# Editing a nanobody against macrophage migration inhibitory factor

The target is macrophage migration inhibitory factor (MIF) from Eubacteriales: MPRITVKTNVFLNREKKYRMTLEFKEAIELIPCEKASFVMADFEDEAFMLFGDEAASDPCAAIEVAVIQDAIDKYDKEIFVQVLARMTETVMKYTQIPEDRIFAYYRNSPLWTYKRQDIIGTLVHV

The starting nanobody, numbered sequentially rather than by an antibody scheme, is: EVQLVESGGGLVQAGGSLRLSCVASGITISDRSMAWYRQPPGNERDWVATIARSLAAYADSVKGRFTVSRDNAKNTLYLQMNSLEPEDTATYYCWDGWDDIWGQGTLVTVSS

In silico complex, binder last:
């Protein structure tokens, strides 16, 4: 059950957020046993962010993808890297932020609940 | 019962082409992500390509030379392999990650 968070100092209107979410869902389907119907995406746009040596916030973004720990350990690292690359391309497309000002990373979560139940073997890996 | 059956492997000279097939039964391949893996002699299985509903992705080592596709009417996954190199020698496996089911594999040998 992936959760995707985009934090950026750039403004994103609702239509851009919707279209970006659709592209993120497509990329998530490249990961074994992940389903786009369980993607939750949220956006923190117009954030105060400083990156590098600049005194003012030039455009930048961070993409965090929360996934179950076992998925990353079980499957080839290369496919996970390519998924983040596609998500980076999506952010570049809708924000015009240069690639070298975007970080993308996975956050491993060893335990998840949904409907007040542990879902590690039920929802995400079925 | 889910079964995946690969075919199309064989001996080919470097620079040649092969098309592998994976016939699925017990599942509908069009509603999930399907993948090709390969196991070179004496090594672990390596990811080759994945096809999702609207996207395909490739390992860097095969990008531009291999193409994954599927025929939904035949419930069959394909791997078109062009410009084969001796390093592509491996047993190739079809994988359904949703059910964690592997085929038995088909051997591809690329000679110089």
């Amino acid at each position: 059950m992936p959760r995707i968070t985009v934090k950026t100092n750039v403004f994103l209107n609702r239509e851009k957020k919707y279209r970006m979410t659709l592209e993120f869902k497509e990329a998530i389907e490249l990961i074994p046993c992940e389903k786009a119907s369980f993607v939750m995406a949220d956006f923190e746009d117009e954030a105060f962010m400083l990156f590098g040596d600049e005194a003012a916030s030039d455009p930048c973004a961070a993409i965090e993808v929360a996934v179950i720990q076992d998925a990353i350990d079980k499957y080839d690292k290369e496919i996970f890297v390519q998924v983040l690359a596609r998500m980076t391309e999506t952010v570049m497309k809708y924000t015009q932020i240069p690639e070298d000002r975007i970080f993308a990373y996975y956050r491993n979560s060893p335990l998840w609940t949904y409907k007040r139940q542990d879902i590690i073997g039920t929802l995400v890996h079925v | 019962e889910v079964q995946l059956v690969e075919s199309g492997g064989g001996l080919v000279q470097a620079g040649g082409s092969l098309r592998l097939s994976c016939v699925a039964s017990g599942i509908t391949i069009s509603d999930r992500s399907m993948a090709w893996y390969r196991q070179p002699p004496g090594n672990e299985r390596d990811w080759v390509a994945t096809i999702a509903r609207s996207l395909a992705a490739y390992a860097d080592s095969v990008k531009g030379r291999f193409t994954v596709s599927r025929d939904n009417a035949k419930n069959t996954l394909y791997l078109q392999m062009n410009s084969l190199e001796p390093e592509d020698t491996a047993t190739y496996y079809c994988w359904d990650g949703w059910d964690d089911i592997w085929g038995q594999g088909t051997l591809v040998t690329v000679s110089s």

All structures and effects on binding described here are computed predictions, not measurements.

## 1. Leu55Ile

Leu55Ile, in the binder's CDR2 loop, ranks about level with the starting design, which remains the running best. Leucine rests against Glu26, Leu30 and Arg86 on the target's helices, and isoleucine meets the same residues. The two are equally large and nonpolar, so the shifted branch point seems tolerable in this setting.

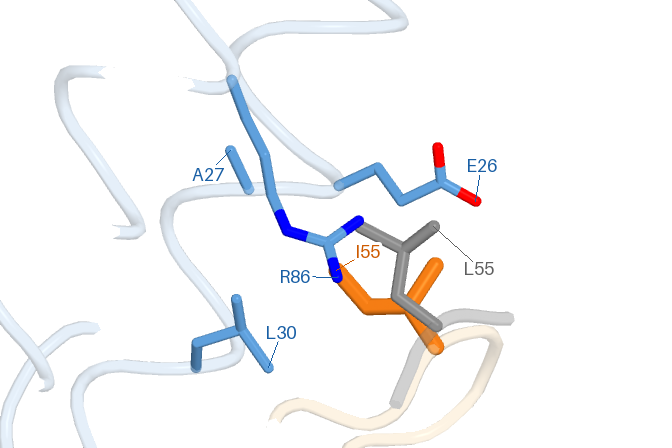
Leu55Ile, with the old side chain in gray, the new one in orange and target Glu26, Ala27, Leu30 and Arg86 in blue. These views use one predicted model apiece and draw its polar contacts as dashes; the text counts only contacts that most of the models share.

## 2. Asp100Gly

Predicted affinity is essentially unchanged by Asp100Gly in CDR3, and the edit is not kept. The aspartate forms a salt bridge with target Lys74, while glycine makes no lasting contact. Binder Arg53 gains packing against target Glu29, which may compensate. Alternatively, the bridge may be worth little, as is common for charge pairs exposed to water.

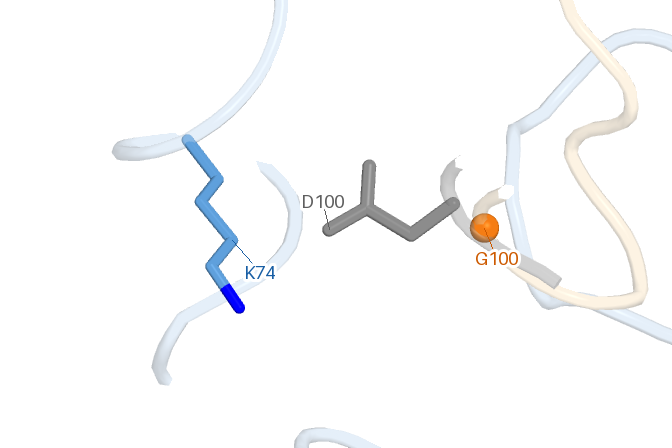
Asp100Gly beside target Lys74.

## 3. Ala56Leu

The calculation favors Ala56Leu in CDR2, and this mutant becomes the running best. Both residues hydrogen-bond to target Arg86 through their backbone, so the contacts do not explain the gain. The larger side chain may help settle the loop in a useful shape.

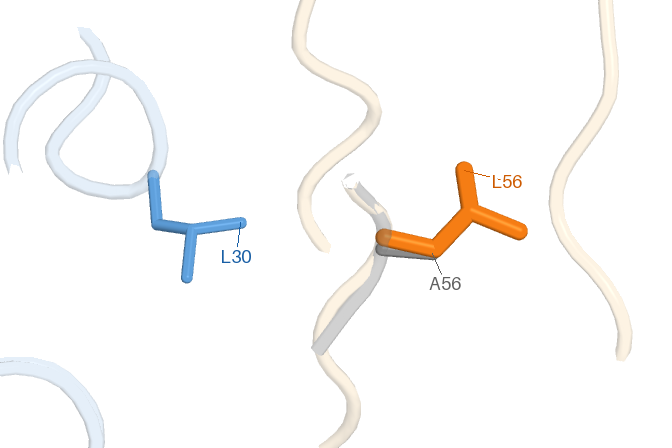
Ala56Leu near target Leu30.

## 4. Arg53Phe

With Arg53Phe in CDR2, predicted affinity decreases sharply, and the running best keeps its arginine. That residue makes a salt bridge with target Glu29, whereas the mutant cannot be placed on the target with confidence. A neutral aromatic ring offers a carboxylate neither an opposite charge nor a good hydrogen-bond donor, which suggests that this pairing helps anchor the loop.

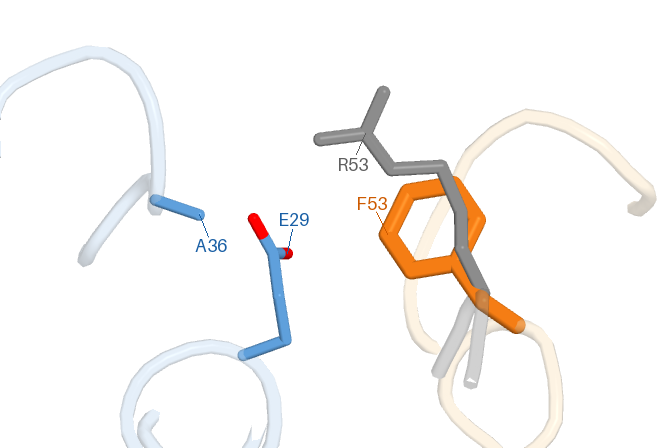
Arg53Phe with target Glu29 and Ala36.

## 5. Leu55Met

Leu55Met ranks worse than the running best and is dropped. Methionine touches target Glu26, Leu30 and Arg86 just as leucine does, so no missing partner accounts for the result. Its flexible, unbranched chain may fit less snugly or cost more to hold still.

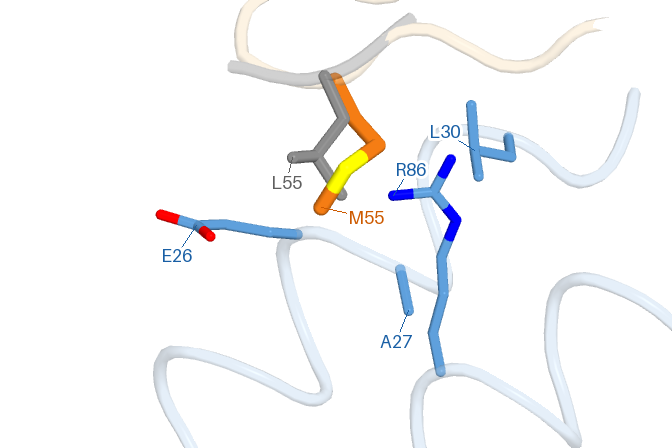
Leu55Met among target Glu26, Ala27, Leu30 and Arg86.

## 6. Leu55Ile, with Leu56 present

Made on the running best, Leu55Ile is disfavored by the calculation, so Leu55 stays. Isoleucine keeps target Glu26 and Leu30 but loses Arg86. Binder Arg53 gains packing and a backbone hydrogen bond with target Glu29. However, binder Ala35 leaves target Pro32, and binder Thr50 loses its hydrogen bond to the backbone of target Leu30.

The same edit was neutral next to Ala56. Isoleucine branches close to the backbone, and a bulkier neighbor may leave less freedom to accommodate it. An edit's effect can depend on the sequence around it.

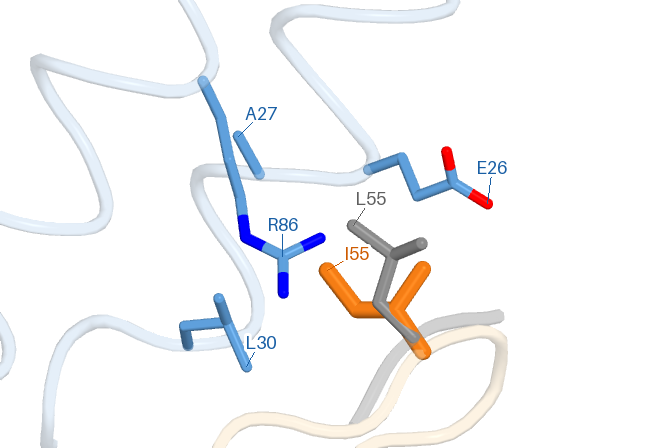
Leu55Ile in the Leu56 background, with target Glu26, Ala27, Leu30 and Arg86.

## 7. Leu56Gly

Leu56Gly ranks far worse, leaving the running best as it is. The backbone hydrogen bond to target Arg86 survives, but binder Ala35 again loses target Pro32, and binder Thr50 its bond to target Leu30. Glycine makes a backbone more flexible and may loosen CDR2. Since leucine also outranks alanine, this position appears to benefit from a substantial side chain.

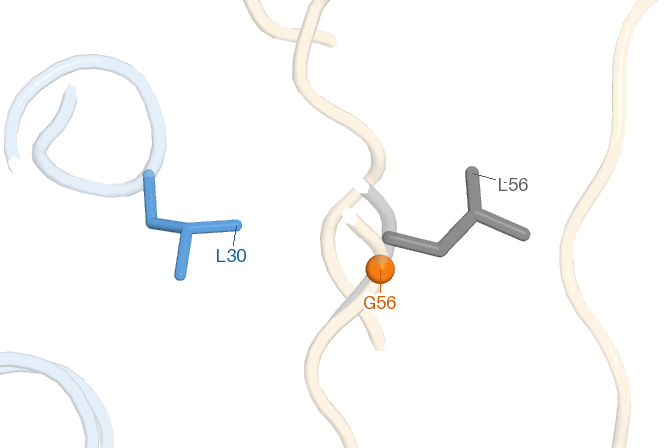
Leu56Gly near target Leu30.

## 8. Ala59Arg

Predicted affinity increases with Ala59Arg in CDR2, and the edit is carried forward alongside Leu56. Alanine only grazes target Glu78 and Gln82. Arginine reaches far enough to form salt bridges with target Asp76 and Glu78, and it lies against Glu78 as well. A positive charge probably suits this acidic patch all the more because binder Asp60 also sits close to target Glu78.

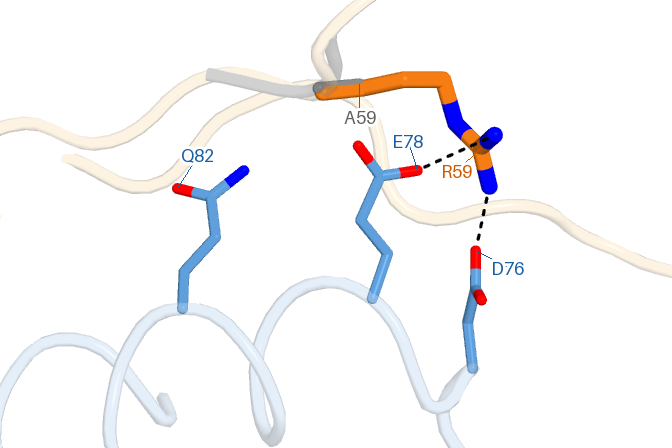
Ala59Arg with target Asp76, Glu78 and Gln82.

## 9. Leu55Tyr

The calculation strongly disfavors Leu55Tyr, and it is discarded. Leucine nestles against target Glu26, Leu30 and Arg86, but with tyrosine the model finds no reliable arrangement of the complex. The large, rigid ring is probably too much for a site where even isoleucine and methionine can fall short.

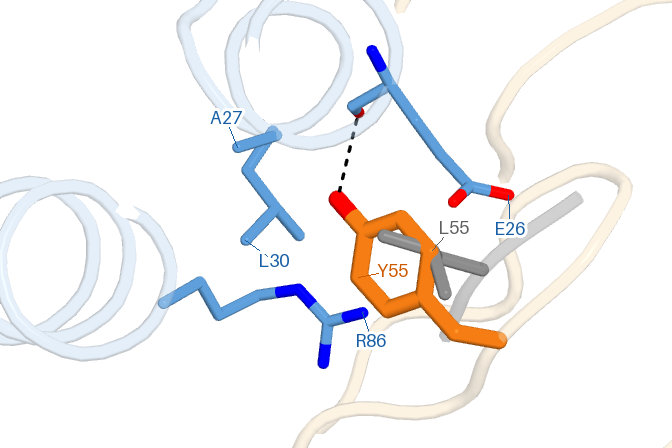
Leu55Tyr with target Glu26, Ala27, Leu30 and Arg86.

## 10. Trp95Leu

Trp95Leu in CDR3 ranks better and joins Leu56 and Arg59 in the running best. Tryptophan and leucine both lie against target Pro32 and Tyr75, so these contacts alone do not reveal why. One possibility is that the smaller side chain covers this nonpolar patch while letting neighboring binder residues come closer.

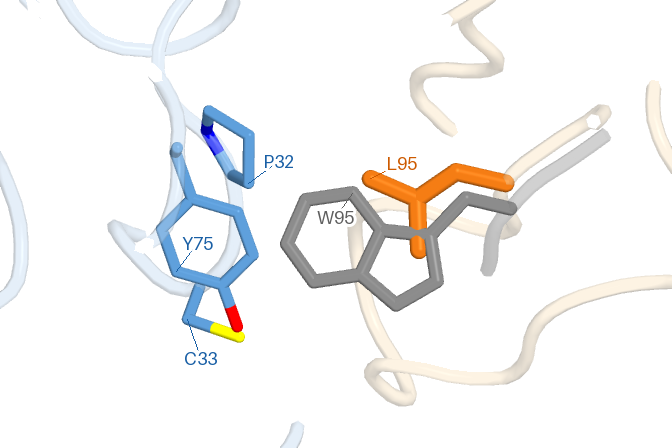
Trp95Leu with target Pro32, Cys33 and Tyr75.

## 11. Leu95Met

Leu95Met leaves predicted affinity about where it was, and Leu95 is retained. Methionine keeps target Tyr75 but loses Pro32. Binder Tyr37 and Trp102 also stop packing against target Tyr75, and Tyr37 gives up its hydrogen bond to that residue's backbone. These losses do not show in the ranking, so a medium-sized nonpolar side chain may be the main requirement.

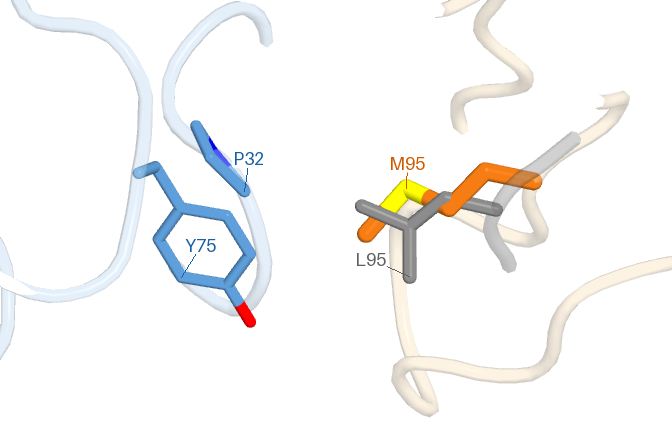
Leu95Met with target Pro32 and Tyr75.

## 12. Asp99Glu

The calculation is indifferent to Asp99Glu in CDR3, so the running best stands. Aspartate has no consistent partner on the target, and the longer glutamate merely brushes target His125. The same charge with a little more reach apparently achieves little here.

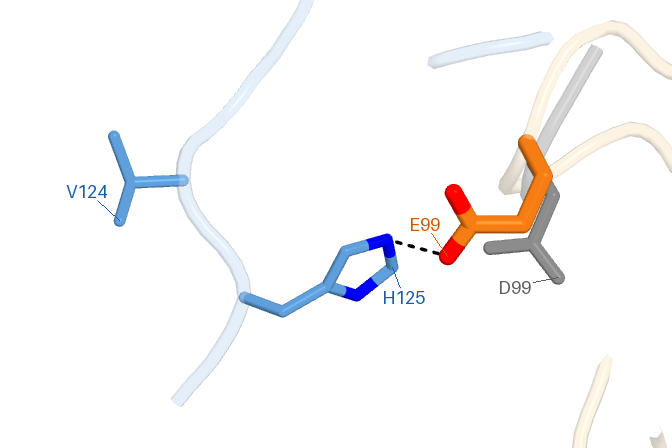
Asp99Glu near target Val124 and His125.

## 13. Trp98Asn

Trp98Asn, also in CDR3, ranks about the same as the running best and is not adopted. Tryptophan leans on target Lys35, while the small, polar asparagine has no persistent contact. Losing so large a ring without a clear penalty suggests that this packing contributes little.

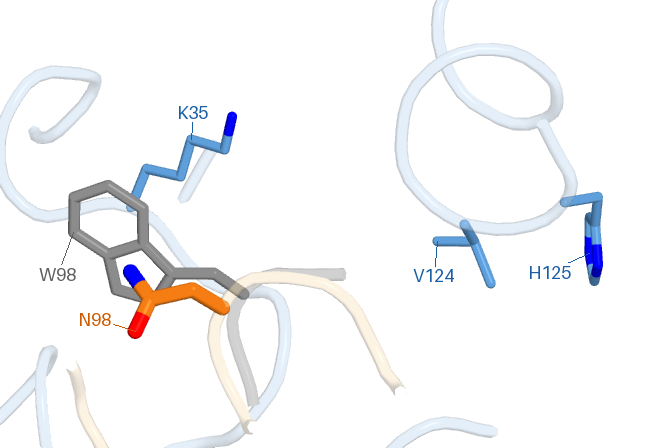
Trp98Asn with target Lys35, Val124 and His125.

## 14. Trp98Tyr

Trp98Tyr brings no clear change in predicted affinity, and Trp98 stays. Tyrosine preserves the contact with target Lys35, as an aromatic ring can by lying along a lysine's hydrocarbon chain. Keeping this contact and losing it give similar outcomes, so the position looks permissive.

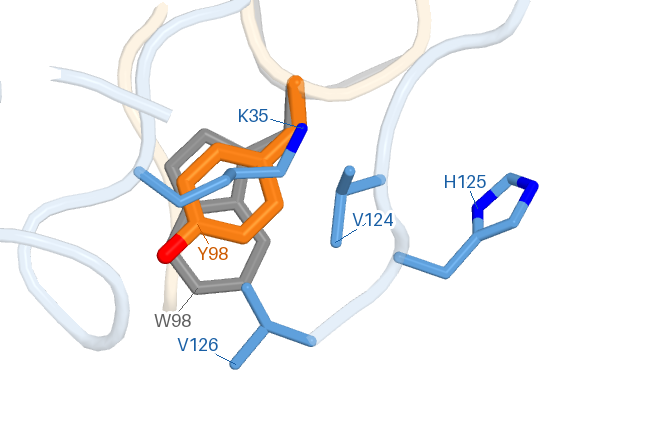
Trp98Tyr with target Lys35, Val124, His125 and Val126.

## 15. Asp99Arg

Asp99Arg is neither favored nor disfavored, and the running best is unchanged. Where aspartate has no stable contact, arginine just skims Val124 and His125 near the target's C-terminus. Reversing the charge has little effect, presumably because the position lies at the fringe of the interface.

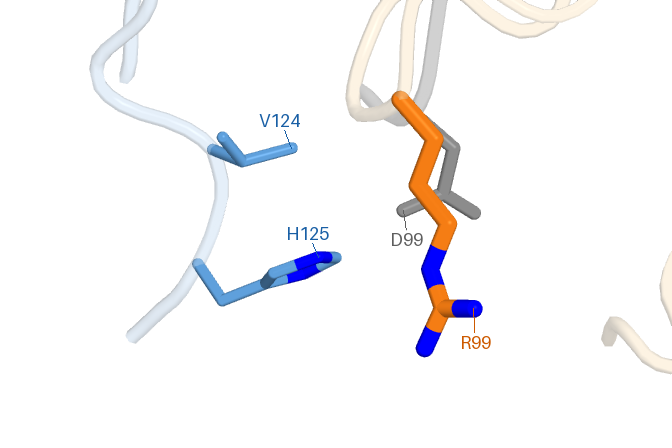
Asp99Arg near target Val124 and His125.

## 16. Ser33Lys

Predicted affinity decreases greatly with Ser33Lys in CDR1, and the edit is not kept. Serine hydrogen-bonds to the backbone of target Glu29. Lysine keeps that bond, adds others to the backbone of target Ile31 and Glu34, and both packs against and forms a salt bridge with Glu29.

Around it, binder Trp47 gains contact with target Leu30, and binder Leu55 with target Glu29. However, binder Arg53 loses its salt bridge to Glu29, binder Ala52 loses its packing there, and Leu55 leaves target Arg86. The lysine appears to compete with Arg53 and displace CDR2. One residue's new contacts can cost its neighbors more than they are worth.

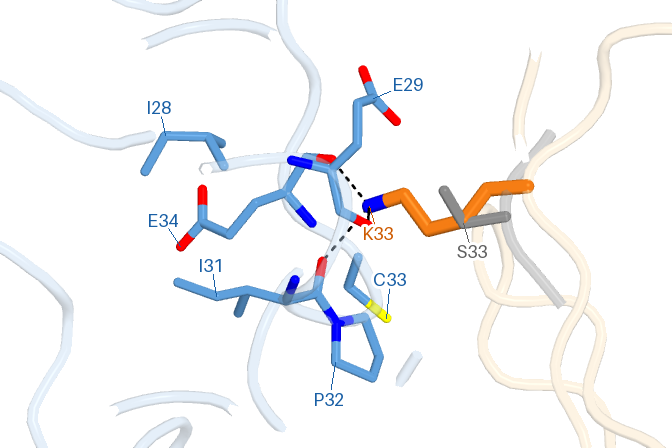
Ser33Lys with target Ile28, Glu29, Ile31, Pro32, Cys33 and Glu34.

## The best design

The best design carries Ala56Leu+Ala59Arg+Trp95Leu. It ranks far better than the start, and its interface is predicted with confidence.

Its sequence is: EVQLVESGGGLVQAGGSLRLSCVASGITISDRSMAWYRQPPGNERDWVATIARSLLAYRDSVKGRFTVSRDNAKNTLYLQMNSLEPEDTATYYCLDGWDDIWGQGTLVTVSS

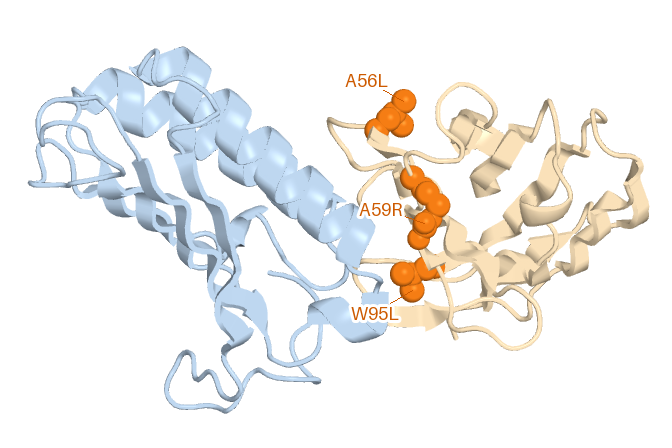
The final complex, with the target in pale blue, the binder in pale orange and the side chains that differ from the start as orange spheres.

## What this target wants from a binder

The predictions favor positive side chains placed at the target's acidic sites: binder Arg53 against Glu29, and binder Arg59 against Asp76 and Glu78. They also favor leucine at binder position 55, against target Glu26, Leu30 and Arg86, and at neighboring position 56, where it may steady the loop. At binder position 95, facing target Pro32 and Tyr75, leucine is preferred to tryptophan, and methionine does about as well as leucine.

Binder Ser33 supplies a compact hydrogen bond to the backbone of target Glu29. Framework residues also take part in the modelled interface, with Trp47 against target Asp76, Glu78, Ile79 and Gln82, and Tyr37 and Trp102 against target Tyr75, although none was edited. Binder positions 98 and 99 tolerate the changes tried, as does position 100 in the starting design.

Above all, the predictions argue against phenylalanine at binder position 53, tyrosine at 55, glycine at 56 and lysine at 33. Less severely, they disfavor methionine or isoleucine at 55 once Leu56 is present.